# Minibinder variants against an archaeal protein adenylyltransferase

The target was a protein adenylyltransferase from Archaea, or possibly one domain of it.

Target sequence: MNKRKIAEKFSKSLDYPGIERVILFGSVARREDKEDSDIDLLIISANKIEAKNEVMRKVTDVLLETGIYVSAKVISPDEFERLQNTHFISQVKKEGVPIG

Starting binder sequence: DDDFLDRLIEAIRTRSHRRGLLKIFRDRFYNILEDVGDDDEDEEALAAVAALYFFASMLLEYVERHGISDDEEIEEMLEEFEDAYEEYRDLLQ

The predicted pose of the binder on its target:
């Protein structure tokens, strides 16, 4: 199964309009993923609690349907800006693929 | 949300997707702990959630080291995890 397409379907299925950005990163974004690789997402939303709830529901749906775990990190726009110089955000900026 | 976790605890018994299910449990417990405000007075329930978070994390570490399998140690650890989850659910009533 194509994990890039699963990530895109996951992003499209998110019903909460407060989610501002969905960024794919990690091995799937680098096209280095293996059968047991997780899908790594960074999700940006000013309302983290509502976003986390919606994300958790959809992560569960994907796991039960496909067996694949979506590792989604939810941060606020302020956190994303403040953390620009960290190793984590630098990696996301270098290899990330916007998918929503 | 707790009803969806009740459904997921049943899924662990089918042995399908156990690694992913444990990650979902760990993430849910982490979110509960992260979202607690200072005016939350149910300290016993929060302590139970913290214990479940660490238990799920230990199970994941064990699976990472030994691979997911049908060995007796994993089944015993999962039974203890299920018992701890039921105790947490009892505190919410």
């Amino acid at each position: 199964m194509n994990k890039r397409k699963i990530a895109e379907k996951f992003s499209k299925s998110l019903d909460y309009p407060g989610i501002e950005r969905v960024i794919l990163f990690g091995s799937v974004a680098r096209r280095e993923d293996k059968e047991d690789s997780d899908i790594d997402l960074l999700i940006i939303s000013a309302n983290k609690i509502e976003a986390k709830n919606e994300v958790m529901r959809k992560v569960t749906d994907v796991l039960l349907e496909t067996g694949i775990y979506v590792s989604a990190k939810v941060i606020s726009p302020d956190e994303f800006e403040r953390l620009q110089n960290t190793h984590f955000i630098s990696q996301v900026k270098k290899e990330g693929v916007p998918i929503g | 949300d707790d009803d969806f976790l009740d459904r997921l605890i049943e899924a662990i018994r089918t042995r399908s997707h156990r690694r992913g299910l444990l990650k979902i449990f760990r993430d849910r417990f982490y979110n509960i702990l992260e979202d607690v405000g200072d005016d939350d007075e149910d300290e016993e329930a929060l302590a139970a959630v913290a214990a479940l978070y660490f238990f799920a994390s230990m199970l994941l570490e064990y699976v990472e080291r030994h691979g997911i399998s049908d060995d007796e140690e994993i089944e015993e650890m999962l039974e203890e995890f299920e018992d701890a989850y039921e105790e947490y659910r009892d505190l919410l009533q």

All structures and changes in binding described here were predicted by computation, and none was measured.

## The binder's loop and second helix

Candidate 1 introduced His17Leu and Glu34Asp into the starting binder, which served as the first template. His17, in a loop, had rested against target Leu63 and Gly67, while Glu34, in the second helix, had formed a salt bridge with target Lys52. The pair was predicted to weaken binding greatly. The binder could not be placed reliably on the target, so no new contacts could be assigned. A poorer loop fit, the shorter reach of aspartate, or both may have contributed.

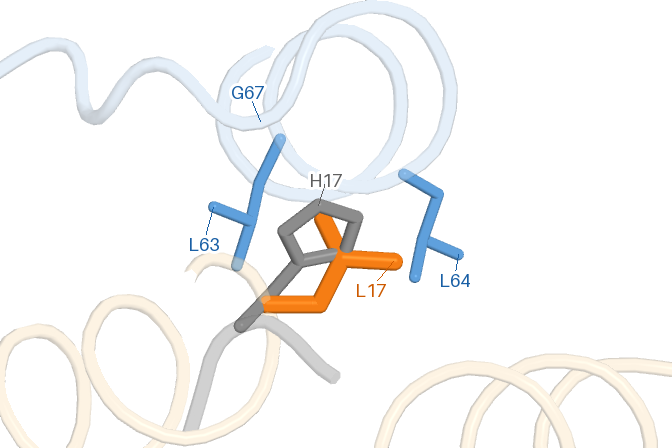
His17Leu near target Leu63, Leu64 and Gly67, with the old side chain in gray, the new one in orange and target residues in blue. Dashes in these pictures mark polar contacts in a single prediction; only those that persist from model to model count as bonds in the text.

Candidate 2 combined Leu21Val and Asp35Glu, both in the second helix. Leu21 had contacted target Leu63, and Asp35 had lain against target Ile49 while pairing with target Lys52. Binding was predicted to strengthen greatly, and this candidate became the template. Val21 only grazed Leu63, Glu35 kept Ile49 without the salt bridge, and binder Arg7 gained a contact with target Leu64. A smaller residue at 21 may have let the helices settle better, although the contacts did not clearly explain so large a gain.

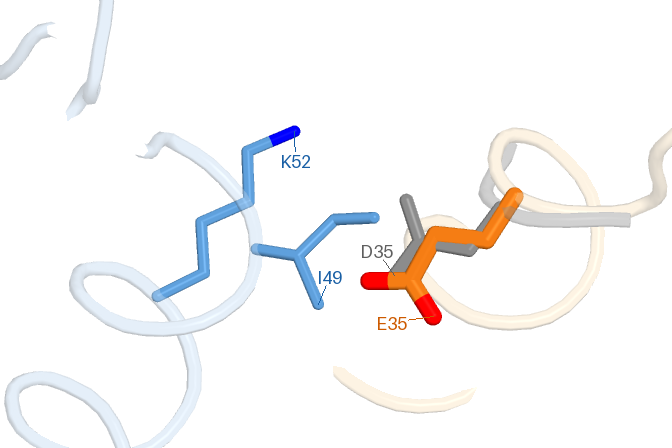
Asp35Glu beside target Ile49 and Lys52.

## Contacts along the target helix

Candidate 3 carried Arg7Met and Arg28Tyr. In the template, Arg7 of the first helix formed a salt bridge with target Asp61 and leaned on target Leu64, while Arg28 of the second brushed target Asn53 and Met56. The changes were predicted to weaken binding, and the template was retained. Met7 kept Leu64 but could not pair with Asp61, and Tyr28 only skimmed Met56. Removing two positive charges may have been unfavorable for this acidic binder, with little new packing in return.

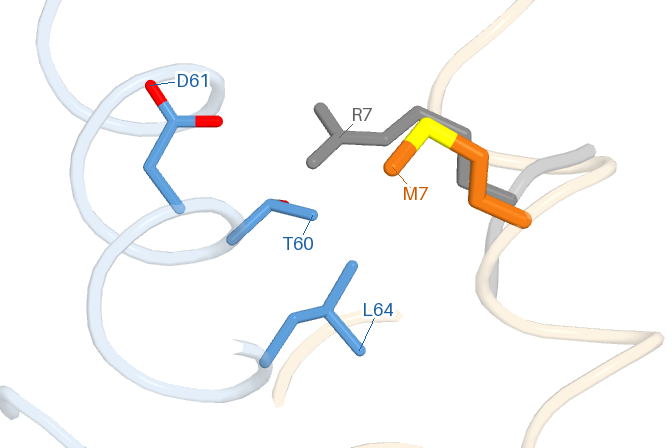
Arg7Met with target Thr60, Asp61 and Leu64.

Candidate 4 paired Ile24Leu with Leu78His. Ile24, in the second helix, sat among target Met56, Val59, Thr60, Leu63 and Tyr69, whereas Leu78, in the fourth, had no lasting contact with the target. Predicted binding was much weaker. Leu24 reached the same partners and His78 stayed off the interface, but binder Phe4 lost target Arg57 and binder Leu8 lost Thr60. The differently branched leucine may have shifted the first helix, or the polar histidine may have disturbed the binder's fold.

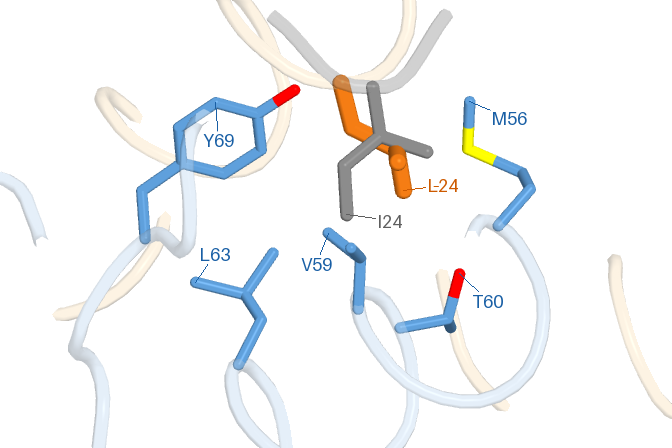
Ile24Leu among target Met56, Val59, Thr60, Leu63 and Tyr69.

In candidate 5, the changes were Phe4Ala, Val21Leu and Ile24Thr. Phe4, in the first helix, had covered target Met56, Arg57 and Thr60; Val21 had grazed target Leu63; and Ile24 had occupied the largely hydrophobic patch between target Met56 and Tyr69. A large weakening of binding was predicted. Ala4 scarcely reached Thr60, and Leu21 and Thr24 contacted only Leu63. Binder Arg28 gained packing against Met56 and hydrogen bonds to its backbone and to Thr60, but binder His17 and Glu35 lost target Leu63 and Ile49, respectively. The new polar contacts apparently could not replace the lost nonpolar surface.

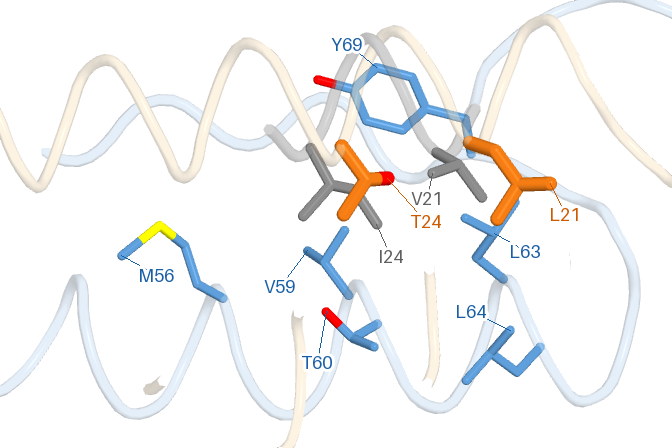
Ile24Thr and Val21Leu with target Met56, Val59, Thr60, Leu63, Leu64 and Tyr69.

Candidate 6 contained Arg7Lys and Ile24Phe, replacing the binder's link to target Asp61 and Leu64 and its central contact with the hydrophobic patch. These were predicted to weaken binding. Lys7 kept only Leu64, and Phe24 met only target Val59 and Tyr69. Binder Asp1 gained a salt bridge with target Arg57, Leu8 reached target Leu63, and His17 hydrogen-bonded to the Leu64 backbone, while Glu34 and Glu35 lost target Lys52 and Ile49. This pattern suggested that the bulky ring had tilted the binder.

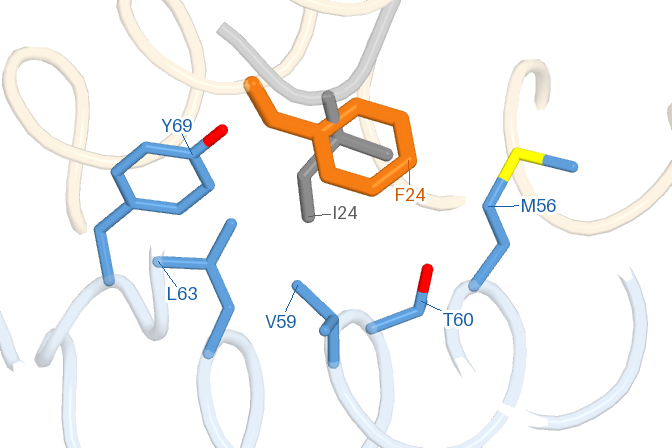
Ile24Phe facing target Met56, Val59, Thr60, Leu63 and Tyr69.

## The binder's first helix and its neighbors

Phe4Leu and Arg7Lys made up candidate 7. Phe4 had spanned target Met56, Arg57 and Thr60, and Arg7 had engaged target Asp61 and Leu64. The prediction was for weaker binding. Leu4 no longer reached Arg57, and Lys7 lacked the salt bridge and only brushed Leu64. Binder Ile24 also lost Met56, and Glu35 lost target Ile49. Leucine may have covered this stretch of the target helix less well than the broad aromatic ring.

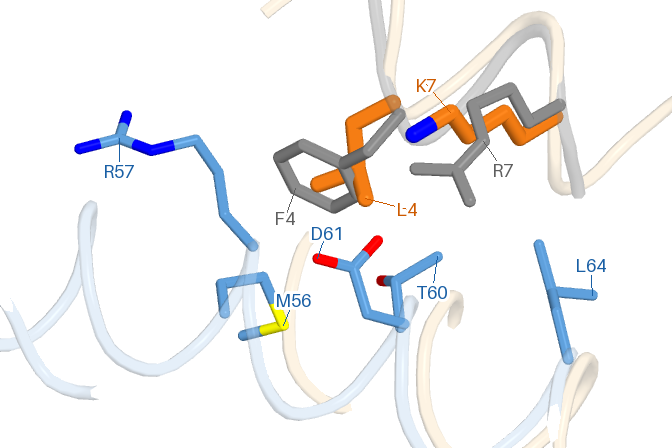
Phe4Leu and Arg7Lys along target Met56, Arg57, Thr60, Asp61 and Leu64.

Candidate 8 brought together Phe4Leu, Leu8Val and Glu35Thr. Phe4 had lain across target Met56, Arg57 and Thr60, Leu8 against Thr60, and Glu35 against target Ile49. Together the changes were predicted to weaken binding. Leu4 kept the phenylalanine's partners here, but Val8 made only marginal contact with Thr60, Thr35 had no stable partner, and binder Arg7 lost target Leu64. The shorter, β-branched residues at 8 and 35 probably could not reach as well across the interface.

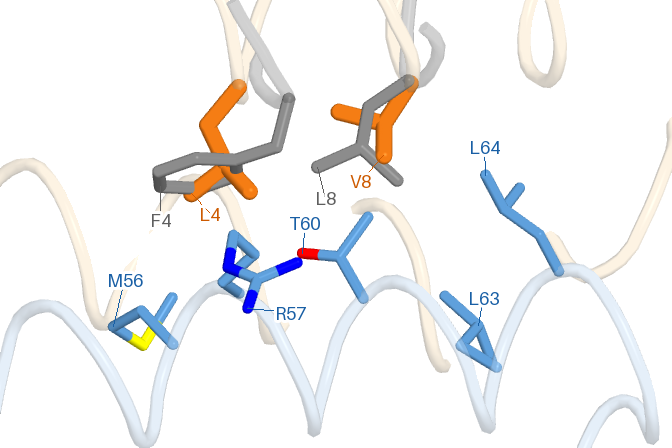
Phe4Leu and Leu8Val with target Met56, Arg57, Thr60, Leu63 and Leu64.

Candidate 9 had Arg7His and His17Tyr. Arg7 had contacted target Asp61 and Leu64, and His17 target Leu63 and Gly67. Modelled binding weakened. His7 made no persistent contact, while Tyr17 kept Gly67, exchanged Leu63 for Leu64 and hydrogen-bonded to the Leu64 backbone. Binder Phe4 lost target Arg57, and Ile24 lost target Met56. The loop thus appeared to accommodate another polar ring, but its new contacts did not seem to offset the losses elsewhere.

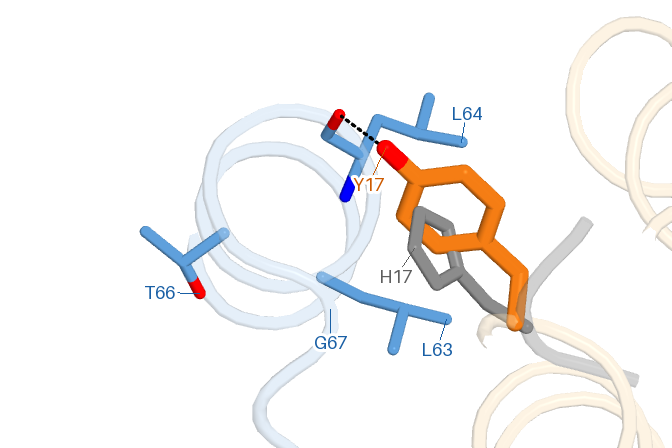
His17Tyr near target Leu63, Leu64, Thr66 and Gly67.

Candidate 10 combined Phe4Ile, Ala11Arg and Asn31Ala. Phe4 had covered target Met56, Arg57 and Thr60, Ala11 of the first helix had just reached target Leu64, and Asn31 of the second had rested against target Lys52. This set was predicted to weaken binding markedly. Ile4 retained the same partners, but Ala31 made no steady contact and binder Ile24 lost Met56. Arg11 lay against Leu64 while binder Arg7 lost it, suggesting that the long new side chain had displaced its neighbor.

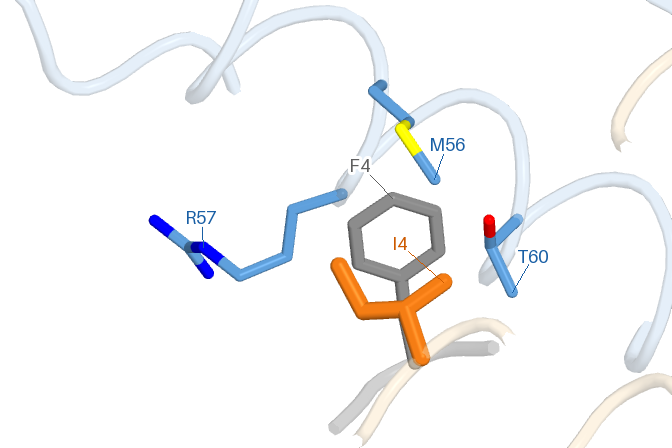
Phe4Ile against target Met56, Arg57 and Thr60.

## The target's strand and the hydrophobic patch

Candidate 11 altered the second helix with Lys23Met, Ile24Phe and Asn31Tyr. Lys23 had formed a salt bridge with target loop residue Asp38 and lain against Tyr69 on a target strand. Ile24 had filled the hydrophobic patch, and Asn31 had touched target Lys52. Binding was predicted to be far weaker. Met23 kept only Tyr69, Phe24 missed target Thr60 and Leu63, and Tyr31 stayed against Lys52. Binder Glu35 left target Ile49 and took over the Lys52 salt bridge from Glu34, while His17 lost Leu63. The missing charge pair and a poorly seated ring at 24 were plausible causes.

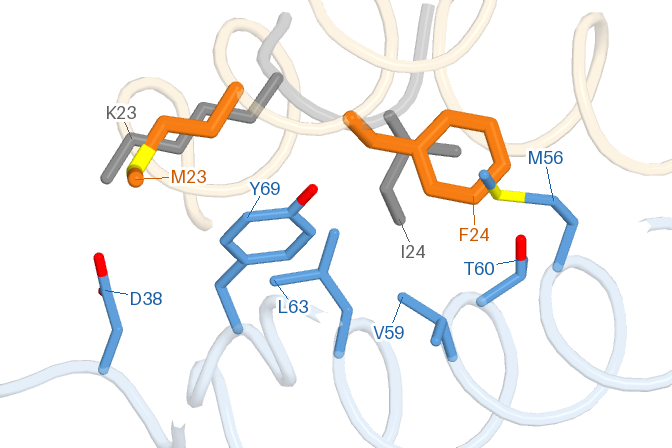
Ile24Phe and Lys23Met with target Asp38, Met56, Val59, Thr60, Leu63 and Tyr69.

Candidate 12 consisted of Phe4Glu and Glu75Lys. Phe4 had contacted target Met56, Arg57 and Thr60, while Glu75, in the fourth helix, had no regular partner on the target. The pair was predicted to weaken binding substantially. Glu4 lost Met56 and touched Thr60 and Arg57 without forming a salt bridge, and Lys75 remained off the interface. A carboxylate was probably a poor substitute for a ring that shielded nonpolar surface, although an indirect effect of Lys75 could not be excluded.

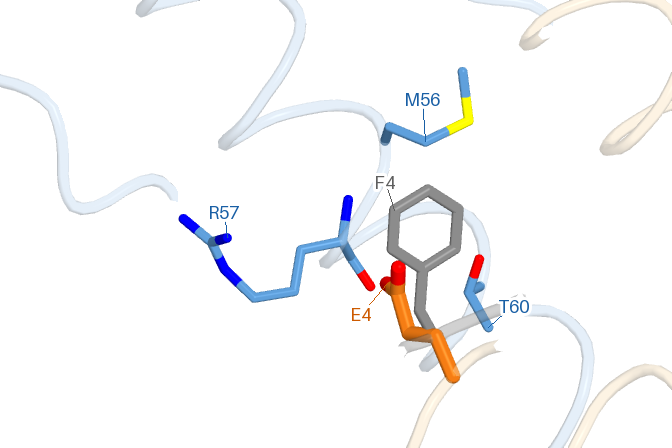
Phe4Glu beside target Met56, Arg57 and Thr60.

## The center and margins of the interface

His17Asn and Arg28Glu were introduced in candidate 13. His17 had rested on target Leu63 and Gly67, and Arg28 had lightly touched target Asn53 and Met56. Predicted binding fell sharply, and the model gave no trustworthy arrangement of the complex. Without contacts to inspect, the cause remained uncertain. Asparagine offered less packing surface than a ring, and the charge reversal added another acid to a helix already rich in them.

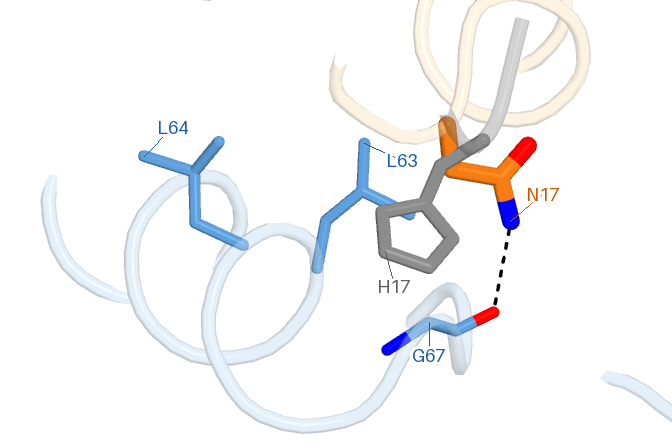
His17Asn near target Leu63, Leu64 and Gly67.

Candidate 14 carried Arg7Ala, Ile24Met and Arg28Ala. Arg7 had engaged target Asp61 and Leu64, Ile24 the hydrophobic patch, and Arg28, faintly, target Asn53 and Met56. These changes were predicted to weaken binding severely, and the binder's position was again unresolved. Truncating both arginines while placing a flexible methionine at the center may have left too little to fix its orientation.

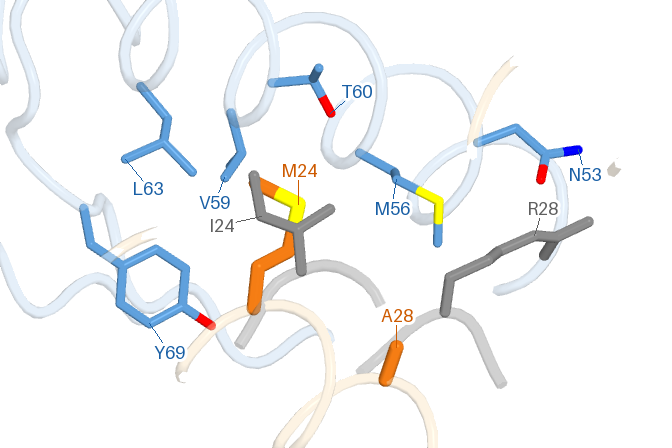
Ile24Met and Arg28Ala with target Asn53, Met56, Val59, Thr60, Leu63 and Tyr69.

Candidate 15 combined Arg7Lys, Val21Ala and Glu35Leu. Arg7 had contacted target Asp61 and Leu64, Val21 had grazed target Leu63, and Glu35 had lain against target Ile49. The combination was predicted to strengthen binding and became the new template. Lys7 kept Leu64 without the salt bridge, Ala21 still brushed Leu63, and Leu35 contacted Ile49. Leucine was a plausibly better partner than glutamate for that nonpolar side chain, and alanine favors helices more than valine does. No change could be credited alone, and Lys7 had also appeared in candidates predicted to bind more weakly.

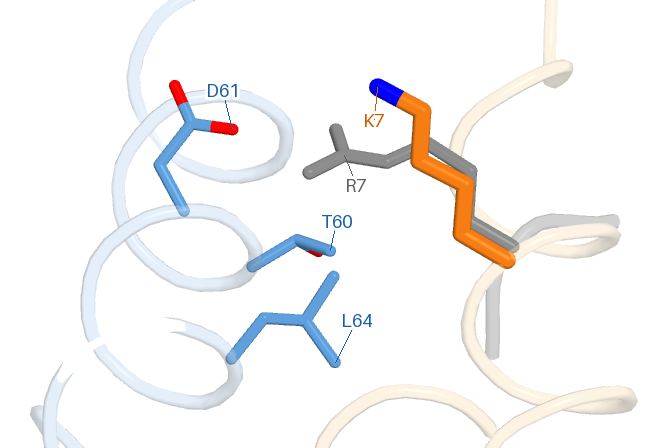
Arg7Lys with target Thr60, Asp61 and Leu64.

Candidate 16 applied Phe4Lys and Lys7Arg to this template, in which Phe4 covered target Met56, Arg57 and Thr60 and Lys7 leaned on target Leu64. Much weaker binding was predicted. Lys4 left Met56 and Arg57, touching Thr60 and Leu64 and forming a salt bridge with target Asp61. Arg7 kept Leu64, and binder Ile24 lost Met56. The new charge pair apparently did not compensate for uncovering the methionine.

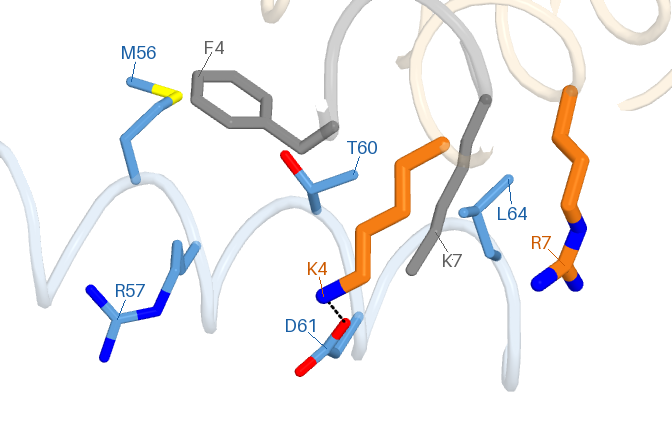
Phe4Lys and Lys7Arg along target Met56, Arg57, Thr60, Asp61 and Leu64.

Candidate 17 made the His17Leu and Glu34Asp changes in the current template, where His17 still met target Leu63 and Gly67 and Glu34 still paired with target Lys52. As in the starting binder, they were predicted to weaken binding greatly and left no dependable model of the complex. The changes accumulated at 7, 21 and 35 evidently did not make this pair tolerable.

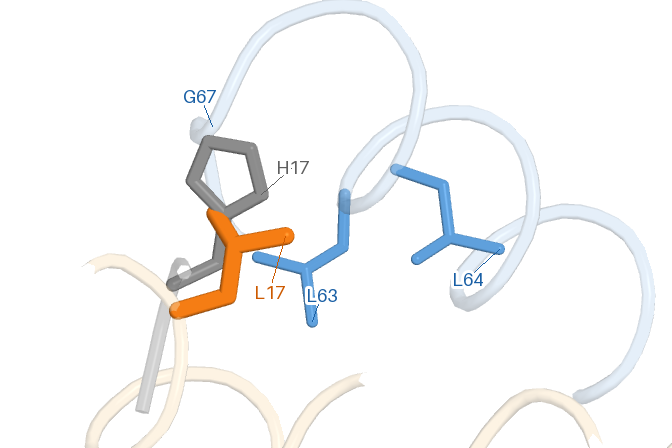
His17Leu with target Leu63, Leu64 and Gly67.

Candidate 18 contained Lys7Arg, Ala11Met and Ile24Leu. Lys7 had rested on target Leu64, Ala11 had just reached it, and Ile24 had occupied the hydrophobic patch. The predicted result was a large weakening of binding. Met11 contacted target Leu63 and Leu64, Arg7 only skimmed Leu64, and Leu24 missed target Val59. Binder Lys23 gained packing against target Asp38, but Phe4, Leu8 and His17 lost target Arg57, Thr60 and Leu63, respectively. Bulk at 11 and altered branching at 24 may have pushed neighboring residues out of place.

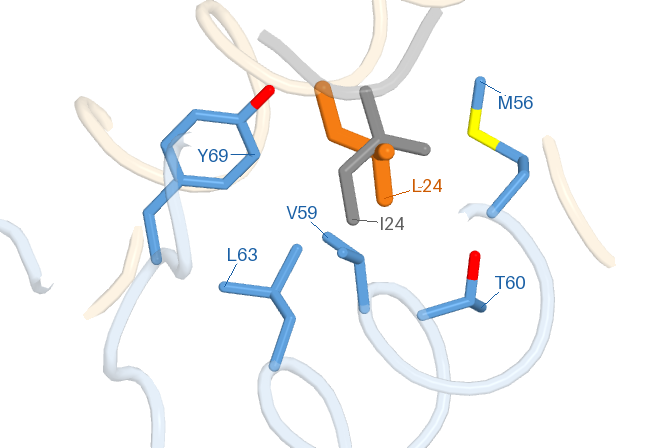
Ile24Leu facing target Met56, Val59, Thr60, Leu63 and Tyr69.

Candidate 19 paired Ile24Leu with Glu34Asp, replacing the residue in the hydrophobic patch and the salt-bridge partner of target Lys52. Binding was predicted to weaken considerably. Leu24 missed target Leu63, and Asp34 held no lasting contact, probably because it was too short. Binder His17 gained target Leu64, while Phe4 lost target Arg57 and Asp27 lost target Met56. Phe4 had lost Arg57 in every candidate carrying Leu24, suggesting that the shape of residue 24 influenced how the first helix sat.

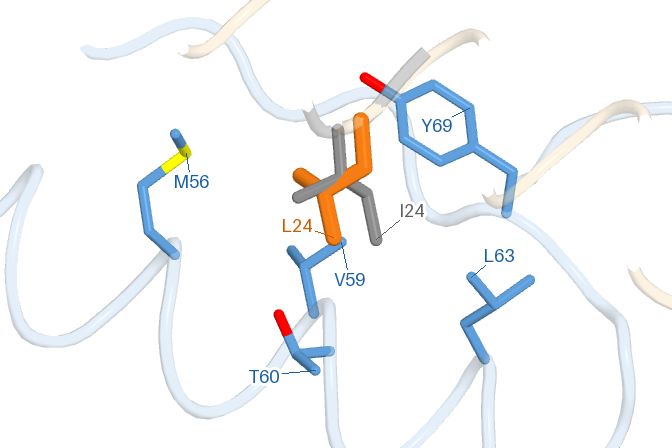
Ile24Leu with target Met56, Val59, Thr60, Leu63 and Tyr69.

## The final complex

Candidate 15 was the best design overall. It differed from the start by Arg7Lys, Leu21Ala and Asp35Leu, had a confidently modelled interface, and was predicted to bind far more strongly.

Final binder sequence: DDDFLDKLIEAIRTRSHRRGALKIFRDRFYNILELVGDDDEDEEALAAVAALYFFASMLLEYVERHGISDDEEIEEMLEEFEDAYEEYRDLLQ

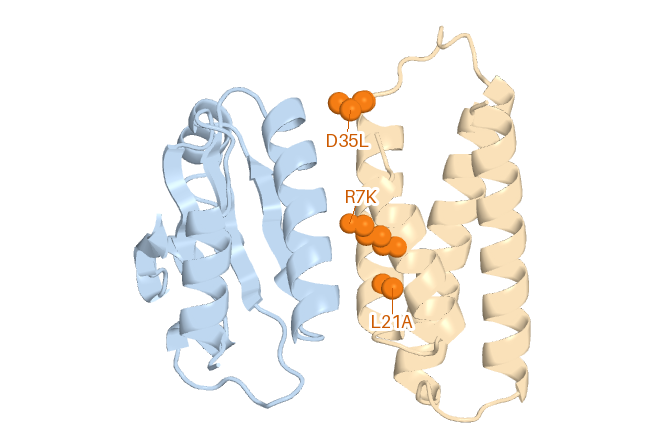
The final complex, with the target in pale blue, the binder in pale orange and side chains that differ from the start as orange spheres.

Because every candidate carried several changes, preferences at individual positions remained inferences. The predictions favored a hydrophobic center, with binder Ile24 among target Met56, Val59, Thr60, Leu63 and Tyr69, the Phe4 ring across target Met56, Arg57 and Thr60, and Leu8 against Thr60. Around it, they favored binder His17 at target Leu63 and Gly67, a long basic residue at 7 against target Leu64, a small residue at 21, and nonpolar Leu35 at target Ile49. The polar contacts retained were the salt bridges from binder Lys23 to target Asp38 and from binder Glu34 to target Lys52, and a hydrogen bond from binder Asp27 to target Tyr69. A salt bridge to target Asp61 appeared dispensable.

The predictions disfavored candidates with small or charged residues at 4, shorter ones at 8 or 34, bulky ones at 11, or no ring at 17. No replacement for Phe4 or Ile24, even one as similar as leucine, appeared in a candidate predicted to strengthen binding.